A helical surface that mixes lysines and glutamines with leucines and aromatic rings poses a double problem: a binder must cover nonpolar groups while giving partners to the polar ones it removes from water. The surface considered here belongs to an aspartyl-phosphate phosphatase of the Spo0E family from Bacillaceae, and the binder is a 121-residue nanobody. All structures and effects on binding are computed, and none has been checked by experiment.

Target sequence: MKEKASYEKQQVQLEKLREKMVSAALTHGIHHPIVLHYSKQVDAKHNLLMEMAKEQKVNSNLTDCQMV

Starting nanobody: QVQLQESGGGLVQAGGSLRLSCAASRSISNILSLNWYRQPPGMQRELVATILDDDDTNYADSVKGRFTISRDRARNTVYLQMNSLKPEDTGVYYCNAMLDDEDSDDILDYWGQGTQVTVSS

In silico complex, binder last:
Amino acid sequence: MKEKASYEKQQVQLEKLREKMVSAALTHGIHHPIVLHYSKQVDAKHNLLMEMAKEQKVNSNLTDCQMV
Amino acid sequence: QVQLQESGGGLVQAGGSLRLSCAASRSISNILSLNWYRQPPGMQRELVATILDDDDTNYADSVKGRFTISRDRARNTVYLQMNSLKPEDTGVYYCNAMLDDEDSDDILDYWGQGTQVTVSS
Repeated sequence: MKEKASYEKQQVQLEKLREKMVSAALTHGIHHPIVLHYSKQVDAKHNLLMEMAKEQKVNSNLTDCQMV
Repeated sequence: QVQLQESGGGLVQAGGSLRLSCAASRSISNILSLNWYRQPPGMQRELVATILDDDDTNYADSVKGRFTISRDRARNTVYLQMNSLKPEDTGVYYCNAMLDDEDSDDILDYWGQGTQVTVSS
């Protein structure tokens, strides 16, 4: 339950970061340092979400292993 | 409205250690991340370490095992412990706080002024 709530919060934050990155690129150009900064934060958050999704799937399988 | 102040930089010989501090002017909540960046001479700013609100951490490959990010919530301070320093770690180190502002549905992005780290061979 806690991990699922944290996953959804991280998803919302990722979407906000992507919006900031796109807006910065439109305003300043894709080579501007602020766009690079947001890009790095998007990458870090995305990688975290990918790892959380793998853990969530594994934990669900262990909990409901008889239910396939 | 949040001010970040770095300290702890300086000149150190290769193999040495430094601890950087970043003090926030007030308590900060709803963080997305607290980060250390560095800018080597003549190069672009690069992400070094990240700590998330749940204390999960992430590091650039070049500093894994040598650098540790941490925070003290009571003191509103973020630290970067830098061990086994190399000349290529030379640069200006910047503290960054990214906050999730629920009221404005926006991300607030605060930067310190930076602290110089110089590692001599």

Residues are numbered sequentially along each chain, not by an antibody scheme. In the starting model, binder Ser33, Asn35 and Tyr37 hydrogen-bond to target Gln41, while binder Tyr37, Met98, Asp109 and Trp111 surround target His37. Aspartates in CDR3 pair with target Lys16 and Lys20. This design is the current lead at the outset, and each mutant is made from the lead of the moment.

The mutant combining Asp56 to Ile, Asp100 to Ala and Asp109 to Lys is predicted to underperform the current lead. In CDR3, Asp100 forms a salt bridge with target Lys16 and Asp109 hydrogen-bonds to target His37, whereas CDR2 Asp56 only grazes target Leu48. The mutant cannot be placed reliably, and loss of the CDR3 carboxylates is a plausible cause.

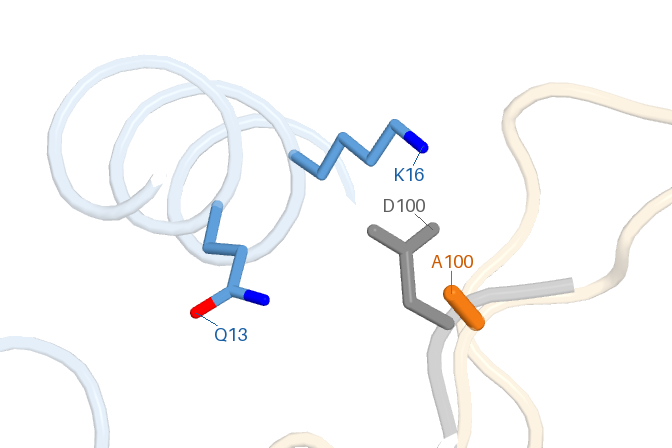
Asp100 to Ala near target Gln13 and Lys16, with the old side chain gray, the new one orange and target residues blue. In every panel, a dashed line is a polar contact in that particular model; some don't hold up in repeat predictions, and the text doesn't count them.

Of the current lead and the mutant carrying Asp53 to Tyr and Asn96 to Ser, the better predicted binder is the lead. CDR2 Asp53 lies at the fringe of target Lys9, and CDR3 Asn96 at the fringe of target His37. Such faint contacts do not explain why the mutant lacks a dependable binding mode.

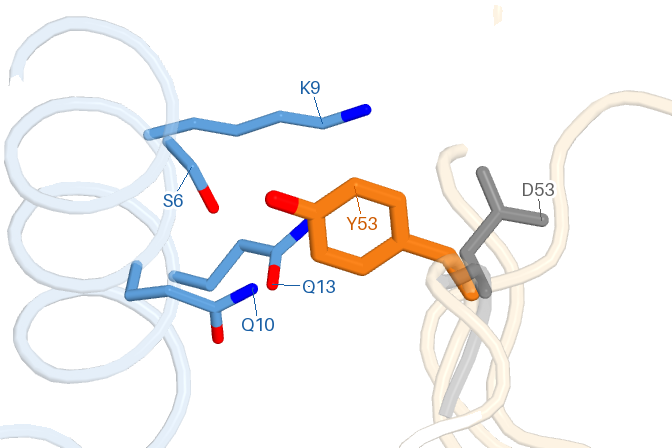
Asp53 to Tyr, with target Ser6, Lys9, Gln10 and Gln13.

Versus the current lead, the mutant with Asn58 to Ala and Asp105 to Tyr is expected to be the weaker binder. CDR2 Asn58 has no lasting contact, while CDR3 Asp105 forms a salt bridge with target Lys16. Tyrosine cannot keep that charge pair, but the mutant's placement is uncertain and neither substitution can be blamed alone.

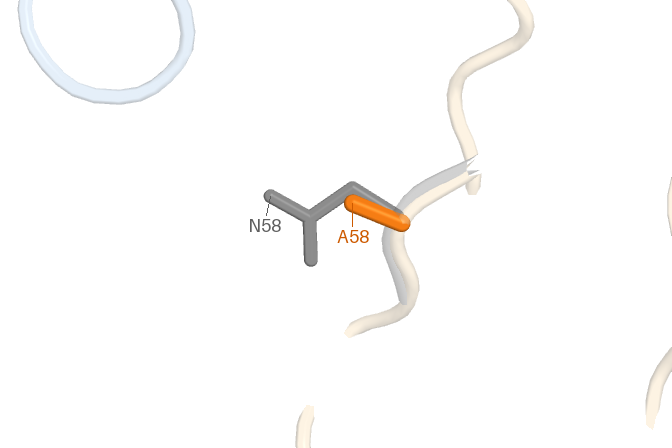
Asn58 to Ala, with no target residue near enough to draw.

Ser33 to Lys together with Asp54 to Lys amounts to a predicted downgrade in binding. CDR1 Ser33 hydrogen-bonds to target Gln41, and CDR2 Asp54 brushes target Ser6. No convincing complex emerges, perhaps because lysine is too long for the serine's place or because added positive charge suits a lysine-rich surface poorly.

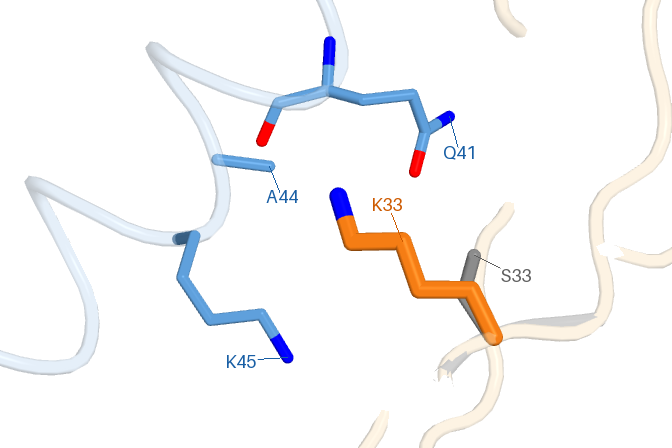
Ser33 to Lys, with target Gln41, Ala44 and Lys45.

The mutant bearing Leu32 to His and Thr50 to Gln is about level with the current lead in computed binding. In CDR1, His32 rests against target Gln13 as the leucine does, and also reaches target Lys45. In CDR2, Gln50 turns a marginal contact with target Gln41 into a hydrogen bond. The cost of burying polar groups may offset these gains, and neither substitution is kept.

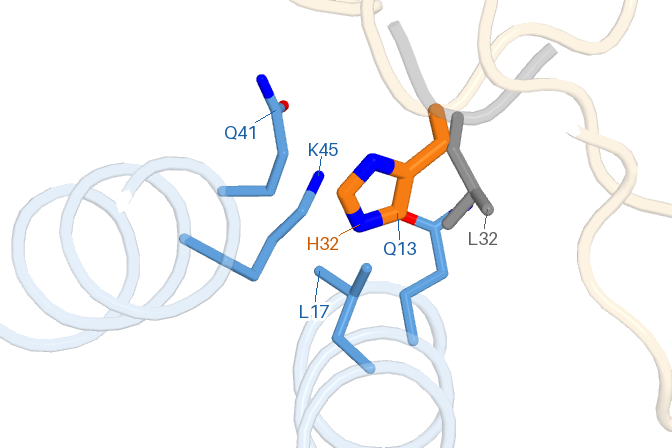
Leu32 to His, with target Gln13, Leu17, Gln41 and Lys45.

If Thr50 to Phe and Ile107 to Thr are made, modeled binding is compromised. CDR3 Ile107 lies against target Lys16, Leu17 and Lys20, and threonine offers less nonpolar surface to the leucine and the lysine stems. Phenylalanine may also crowd target Gln41, although there is no trustworthy mutant complex to confirm either idea.

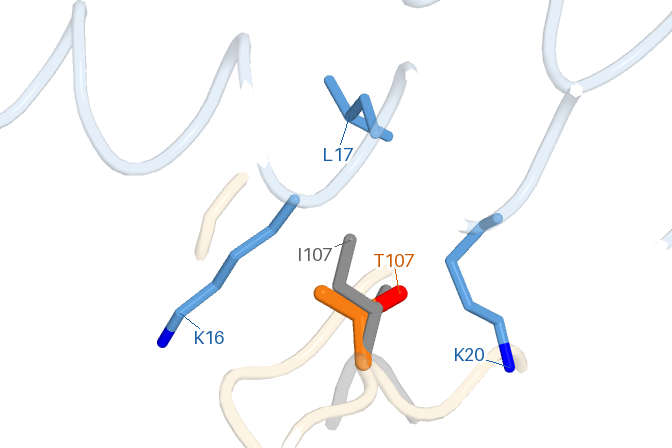
Ile107 to Thr, with target Lys16, Leu17 and Lys20.

The mutant combining Asp56 to Arg, Thr57 to Glu and Asp105 to Tyr is predicted to outperform the current lead. Arg56 settles against target Leu48, which the aspartate hardly reaches, while neighboring position 57 remains without a stable contact. Tyr105 trades the salt bridge with target Lys16 for packing against it. Larger side chains may cover more nonpolar surface, though their contributions are not separated. All three substitutions are carried forward.

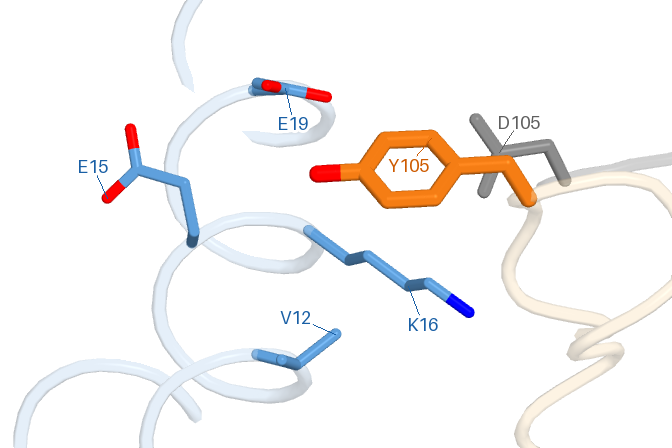
Asp105 to Tyr, with target Val12, Glu15, Lys16 and Glu19.

Between the current lead and the mutant with Asn96 to Gln and Asp101 to Asn, the prediction favors the lead. Before and after, these CDR3 positions only skim target His37 and Lys16, respectively, and binder Asp109 even gains a hydrogen bond to target Tyr38. The contacts leave the decline unexplained.

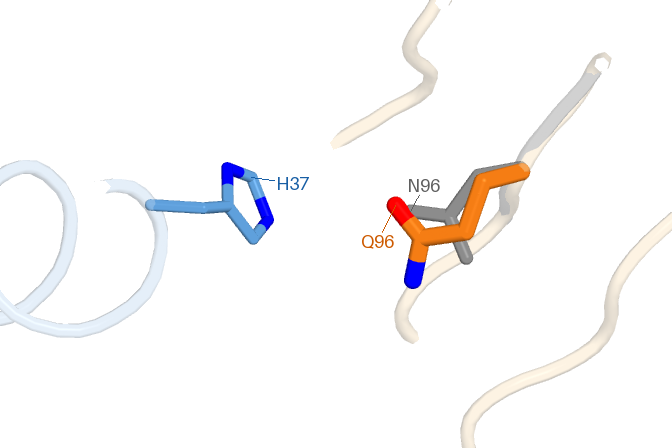
Asn96 to Gln, with target His37.

Against the current lead, the mutant with Asn30 to Ala and Asn96 to Tyr is computed to bind more weakly. CDR1 position 30 loses a faint contact with target Lys9, and Tyr96 grazes target Tyr38 and Gln41 instead of His37. Binder Met98 and Asp109 let go of target His37 and pick up target Leu17 and Tyr38, respectively. The bulky ring may disturb this cluster by more than a new backbone hydrogen bond between binder Ile107 and target Lys20 repays.

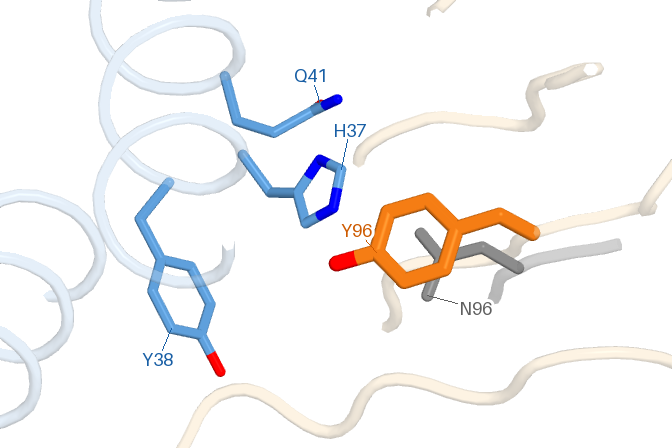
Asn96 to Tyr, with target His37, Tyr38 and Gln41.

Tyr105 to Asp with Leu108 to Ala can be regarded as roughly neutral for predicted binding. The restored aspartate scarcely meets target Lys16, but binder Asp101 and Ser104 gain backbone hydrogen bonds to that lysine, and binder Met98 reaches target Leu17. Position 108 has no persistent contact in either form. CDR3 appears able to compensate, suggesting that the tyrosine is dispensable. The lead is unchanged.

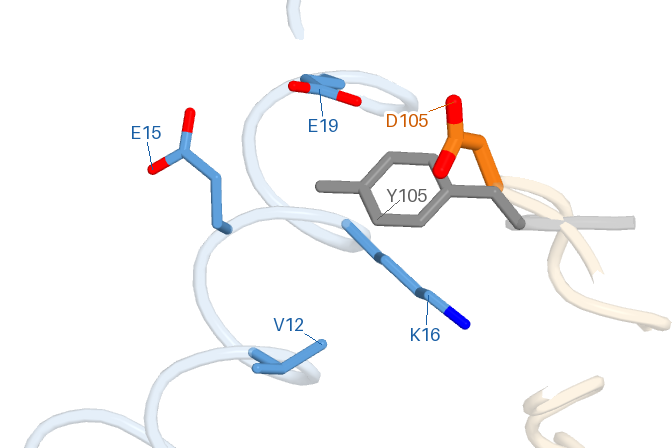
Tyr105 to Asp, with target Val12, Glu15, Lys16 and Glu19.

The mutant carrying Leu32 to Ile, Ser33 to Gly and Asp100 to Ile is a far weaker predicted binder than the current lead. In the lead, Leu32 covers target Gln13 and Leu17, Ser33 bonds to target Gln41, and Asp100 engages target Gln13 and Lys16. Glycine and isoleucine cannot replace the hydroxyl and carboxylate, which may be why no well-defined complex results.

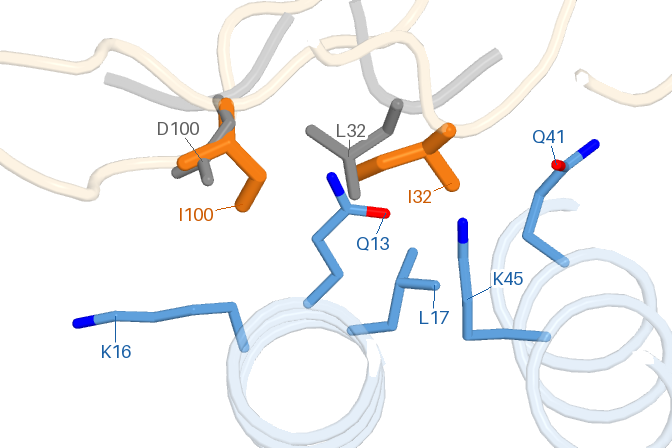
Leu32 to Ile and Asp100 to Ile, with target Gln13, Lys16, Leu17, Gln41 and Lys45.

If Arg56 to Asp and Asp109 to Glu are introduced, binding is expected to suffer greatly, and the mutant's position becomes uncertain. The reversion removes the arginine lying against target Leu48. Glu109 keeps its charge, but an extra methylene could misalign the hydrogen bond to target His37. Either or both may be responsible.

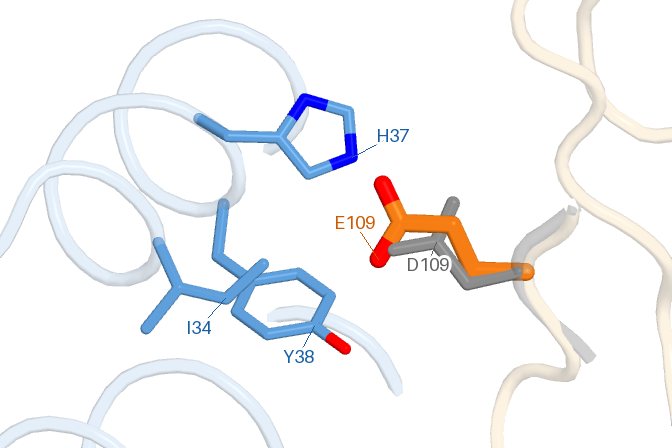
Asp109 to Glu, with target Ile34, His37 and Tyr38.

The mutant with Met98 to Tyr and Glu102 to Trp falls far short of the current lead in modeled binding. In CDR3, flexible Met98 fits against target His37, Tyr38 and Gln41, and Glu102 forms a salt bridge with target Lys9. A rigid ring may not fit the methionine's space, and tryptophan removes the charge. No reliable placement is found.

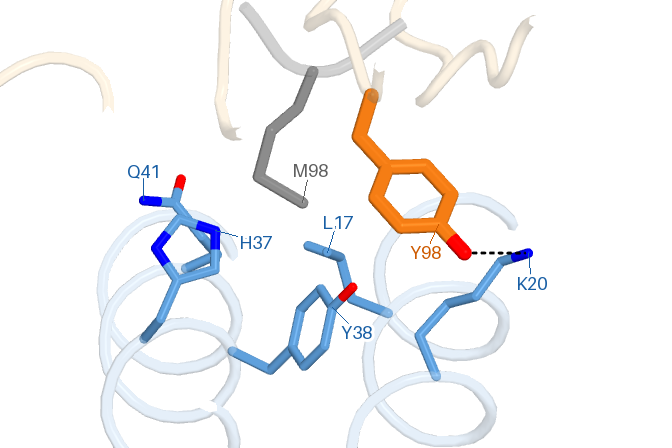
Met98 to Tyr, with target Leu17, Lys20, His37, Tyr38 and Gln41.

Of the current lead and the mutant with Ser33 to Asn and Asn35 to Ser, the lead is the better computed binder. Both exchanged CDR1 residues still hydrogen-bond to target Gln41, and binder Asp100 adds packing against target Lys16. The contacts alone do not account for the loss, though the original side-chain lengths may give better bond geometry.

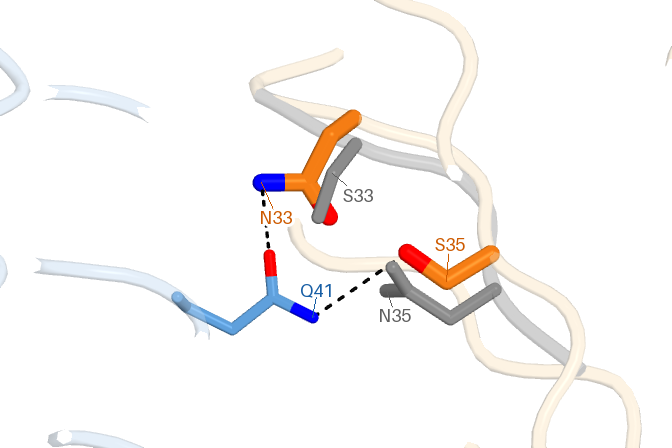
Ser33 to Asn and Asn35 to Ser, with target Gln41.

Versus the current lead, the mutant with Ser33 to Tyr and Ile107 to Gln is predicted to be much the weaker binder, with no settled binding mode. Tyrosine is probably too large to reproduce the serine's bond to target Gln41. Glutamine puts a polar amide where isoleucine covers target Leu17 and the nearby lysine stems.

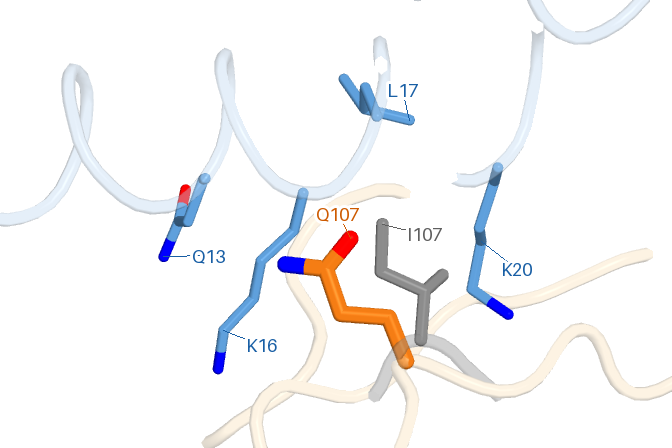
Ile107 to Gln, with target Gln13, Lys16, Leu17 and Lys20.

Leu32 to Asp with Asn58 to Ala represents a large upgrade in predicted binding. Asp32 gives up target Leu17 but stays against target Gln13, and forms a salt bridge and a backbone hydrogen bond with target Lys45. Ala58, unlike the asparagine, packs against target Leu48. Hydrogen bonds also appear from binder Asn30, Ile31 (through the backbone) and Asp54 to target Lys9, Gln13 and Gln10, respectively. Charge pairing and closer seating may both contribute, although the earlier decline with Ala58 suggests that context matters. Both substitutions enter the lead.

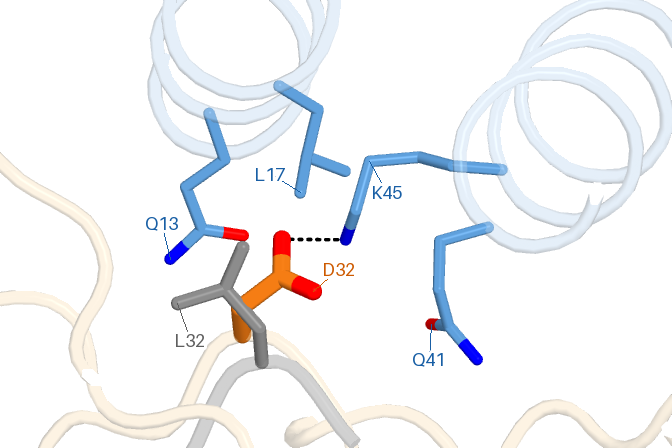
Leu32 to Asp, with target Gln13, Leu17, Gln41 and Lys45.

The mutant bearing Met98 to Glu and Ile107 to Arg is modeled as a far weaker binder than the current lead. Met98 lies against target His37, Tyr38 and Gln41, and Ile107 against target Lys16, Leu17 and Lys20. Burying charges at these packing positions is likely to be costly, and the mutant yields no credible complex.

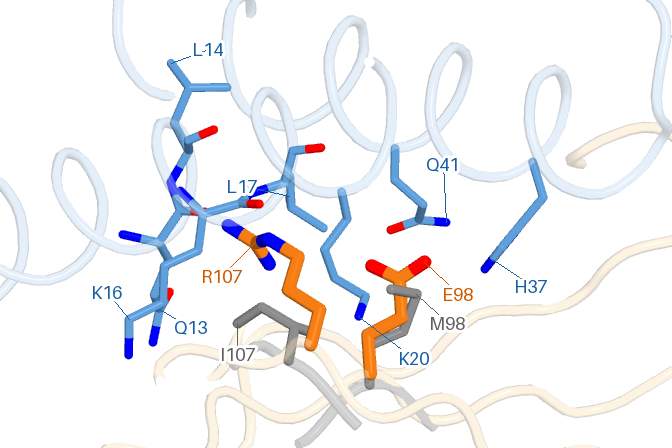
Ile107 to Arg and Met98 to Glu, with target residues including Lys16, Leu17, Lys20, His37 and Gln41.

If Leu52 to Val and Asp101 to Glu are made, binding is expected to improve. The smaller Val52 in CDR2 retains contact with target Leu48, and position 101 remains at the edge of target Lys16. Target Lys9 switches its salt bridge from binder Glu102 to binder Asp53. A subtle reseating of CDR2 is possible, but the direct contacts do not explain the gain. Both substitutions are retained.

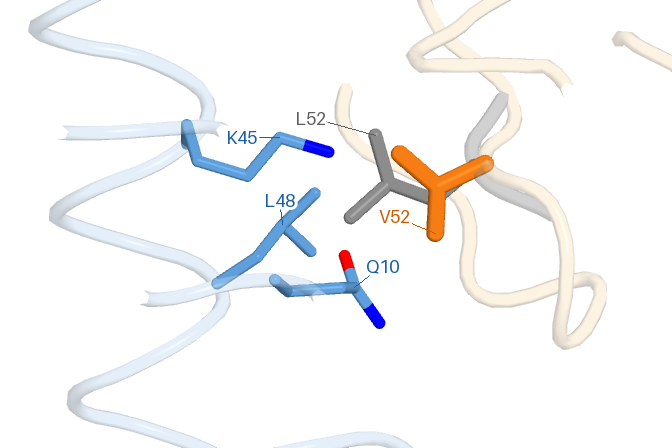
Leu52 to Val, with target Gln10, Lys45 and Leu48.

The mutant combining Asn96 to Gly and Asp109 to Thr is predicted to underperform the current lead by a wide margin. Gly96 loses light contacts with target His37 and Gln41, and Thr109 merely brushes target His37 and Tyr38, without the aspartate's hydrogen bond to the histidine. The backbone bond between binder Ile107 and target Lys20 also disappears, consistent with a loosened CDR3.

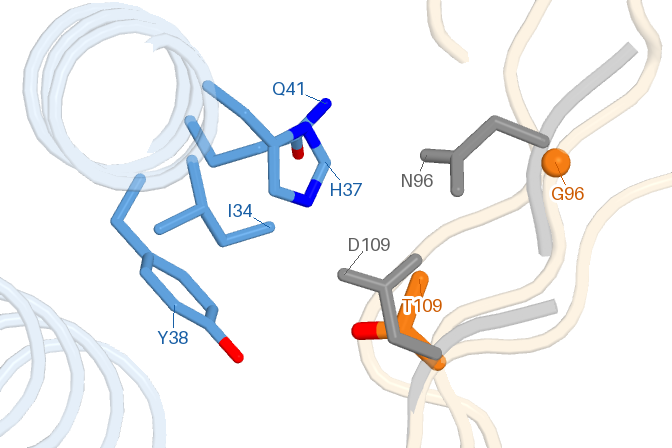
Asp109 to Thr and Asn96 to Gly, with target Ile34, His37, Tyr38 and Gln41.

The best design overall carries Leu32 to Asp, Leu52 to Val, Asp56 to Arg, Thr57 to Glu, Asn58 to Ala, Asp101 to Glu and Asp105 to Tyr. It is predicted to bind far better than the starting nanobody, and its interface is modeled with confidence.

Final nanobody: QVQLQESGGGLVQAGGSLRLSCAASRSISNIDSLNWYRQPPGMQRELVATIVDDDREAYADSVKGRFTISRDRARNTVYLQMNSLKPEDTGVYYCNAMLDEEDSYDILDYWGQGTQVTVSS

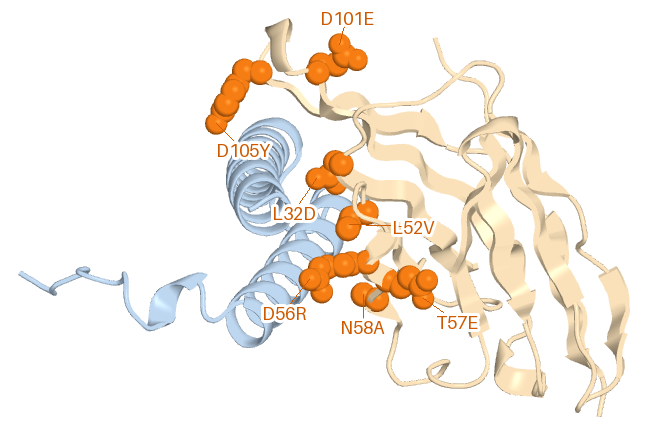
The final complex, with the target pale blue, the binder pale orange and side chains that differ from the start as orange spheres.

The predictions favor a binder that preserves a closely fitted polar center: Ser33, Asn35 and framework Tyr37 bonding to target Gln41, and Tyr37 and the short carboxylate of Asp109 bonding to target His37, with framework Trp111 alongside. They also favor aliphatic side chains at binder positions 98 and 107, methionine against the target's aromatic rings and isoleucine over target Leu17. Every mutant that replaces binder Asn96 fares worse, despite its sparse contacts.

Around this center, the favored design meets target Lys45, Lys9, Lys16 and Lys20 with aspartates at binder positions 32, 53, 100 and 106, respectively. Compact Val52 and Ala58 cover target Leu48, while the long Arg56 lies against target Met52 and pairs with target Glu55. Binder position 105 appears to accept either tyrosine or aspartate. Because the substitutions come in groups, these individual preferences remain inferences. Within that limit, the predictions argue against resizing Ser33, introducing bulk or charge at Met98, making Ile107 polar, stripping the charge from Asp100, or altering Asp109 even to glutamate.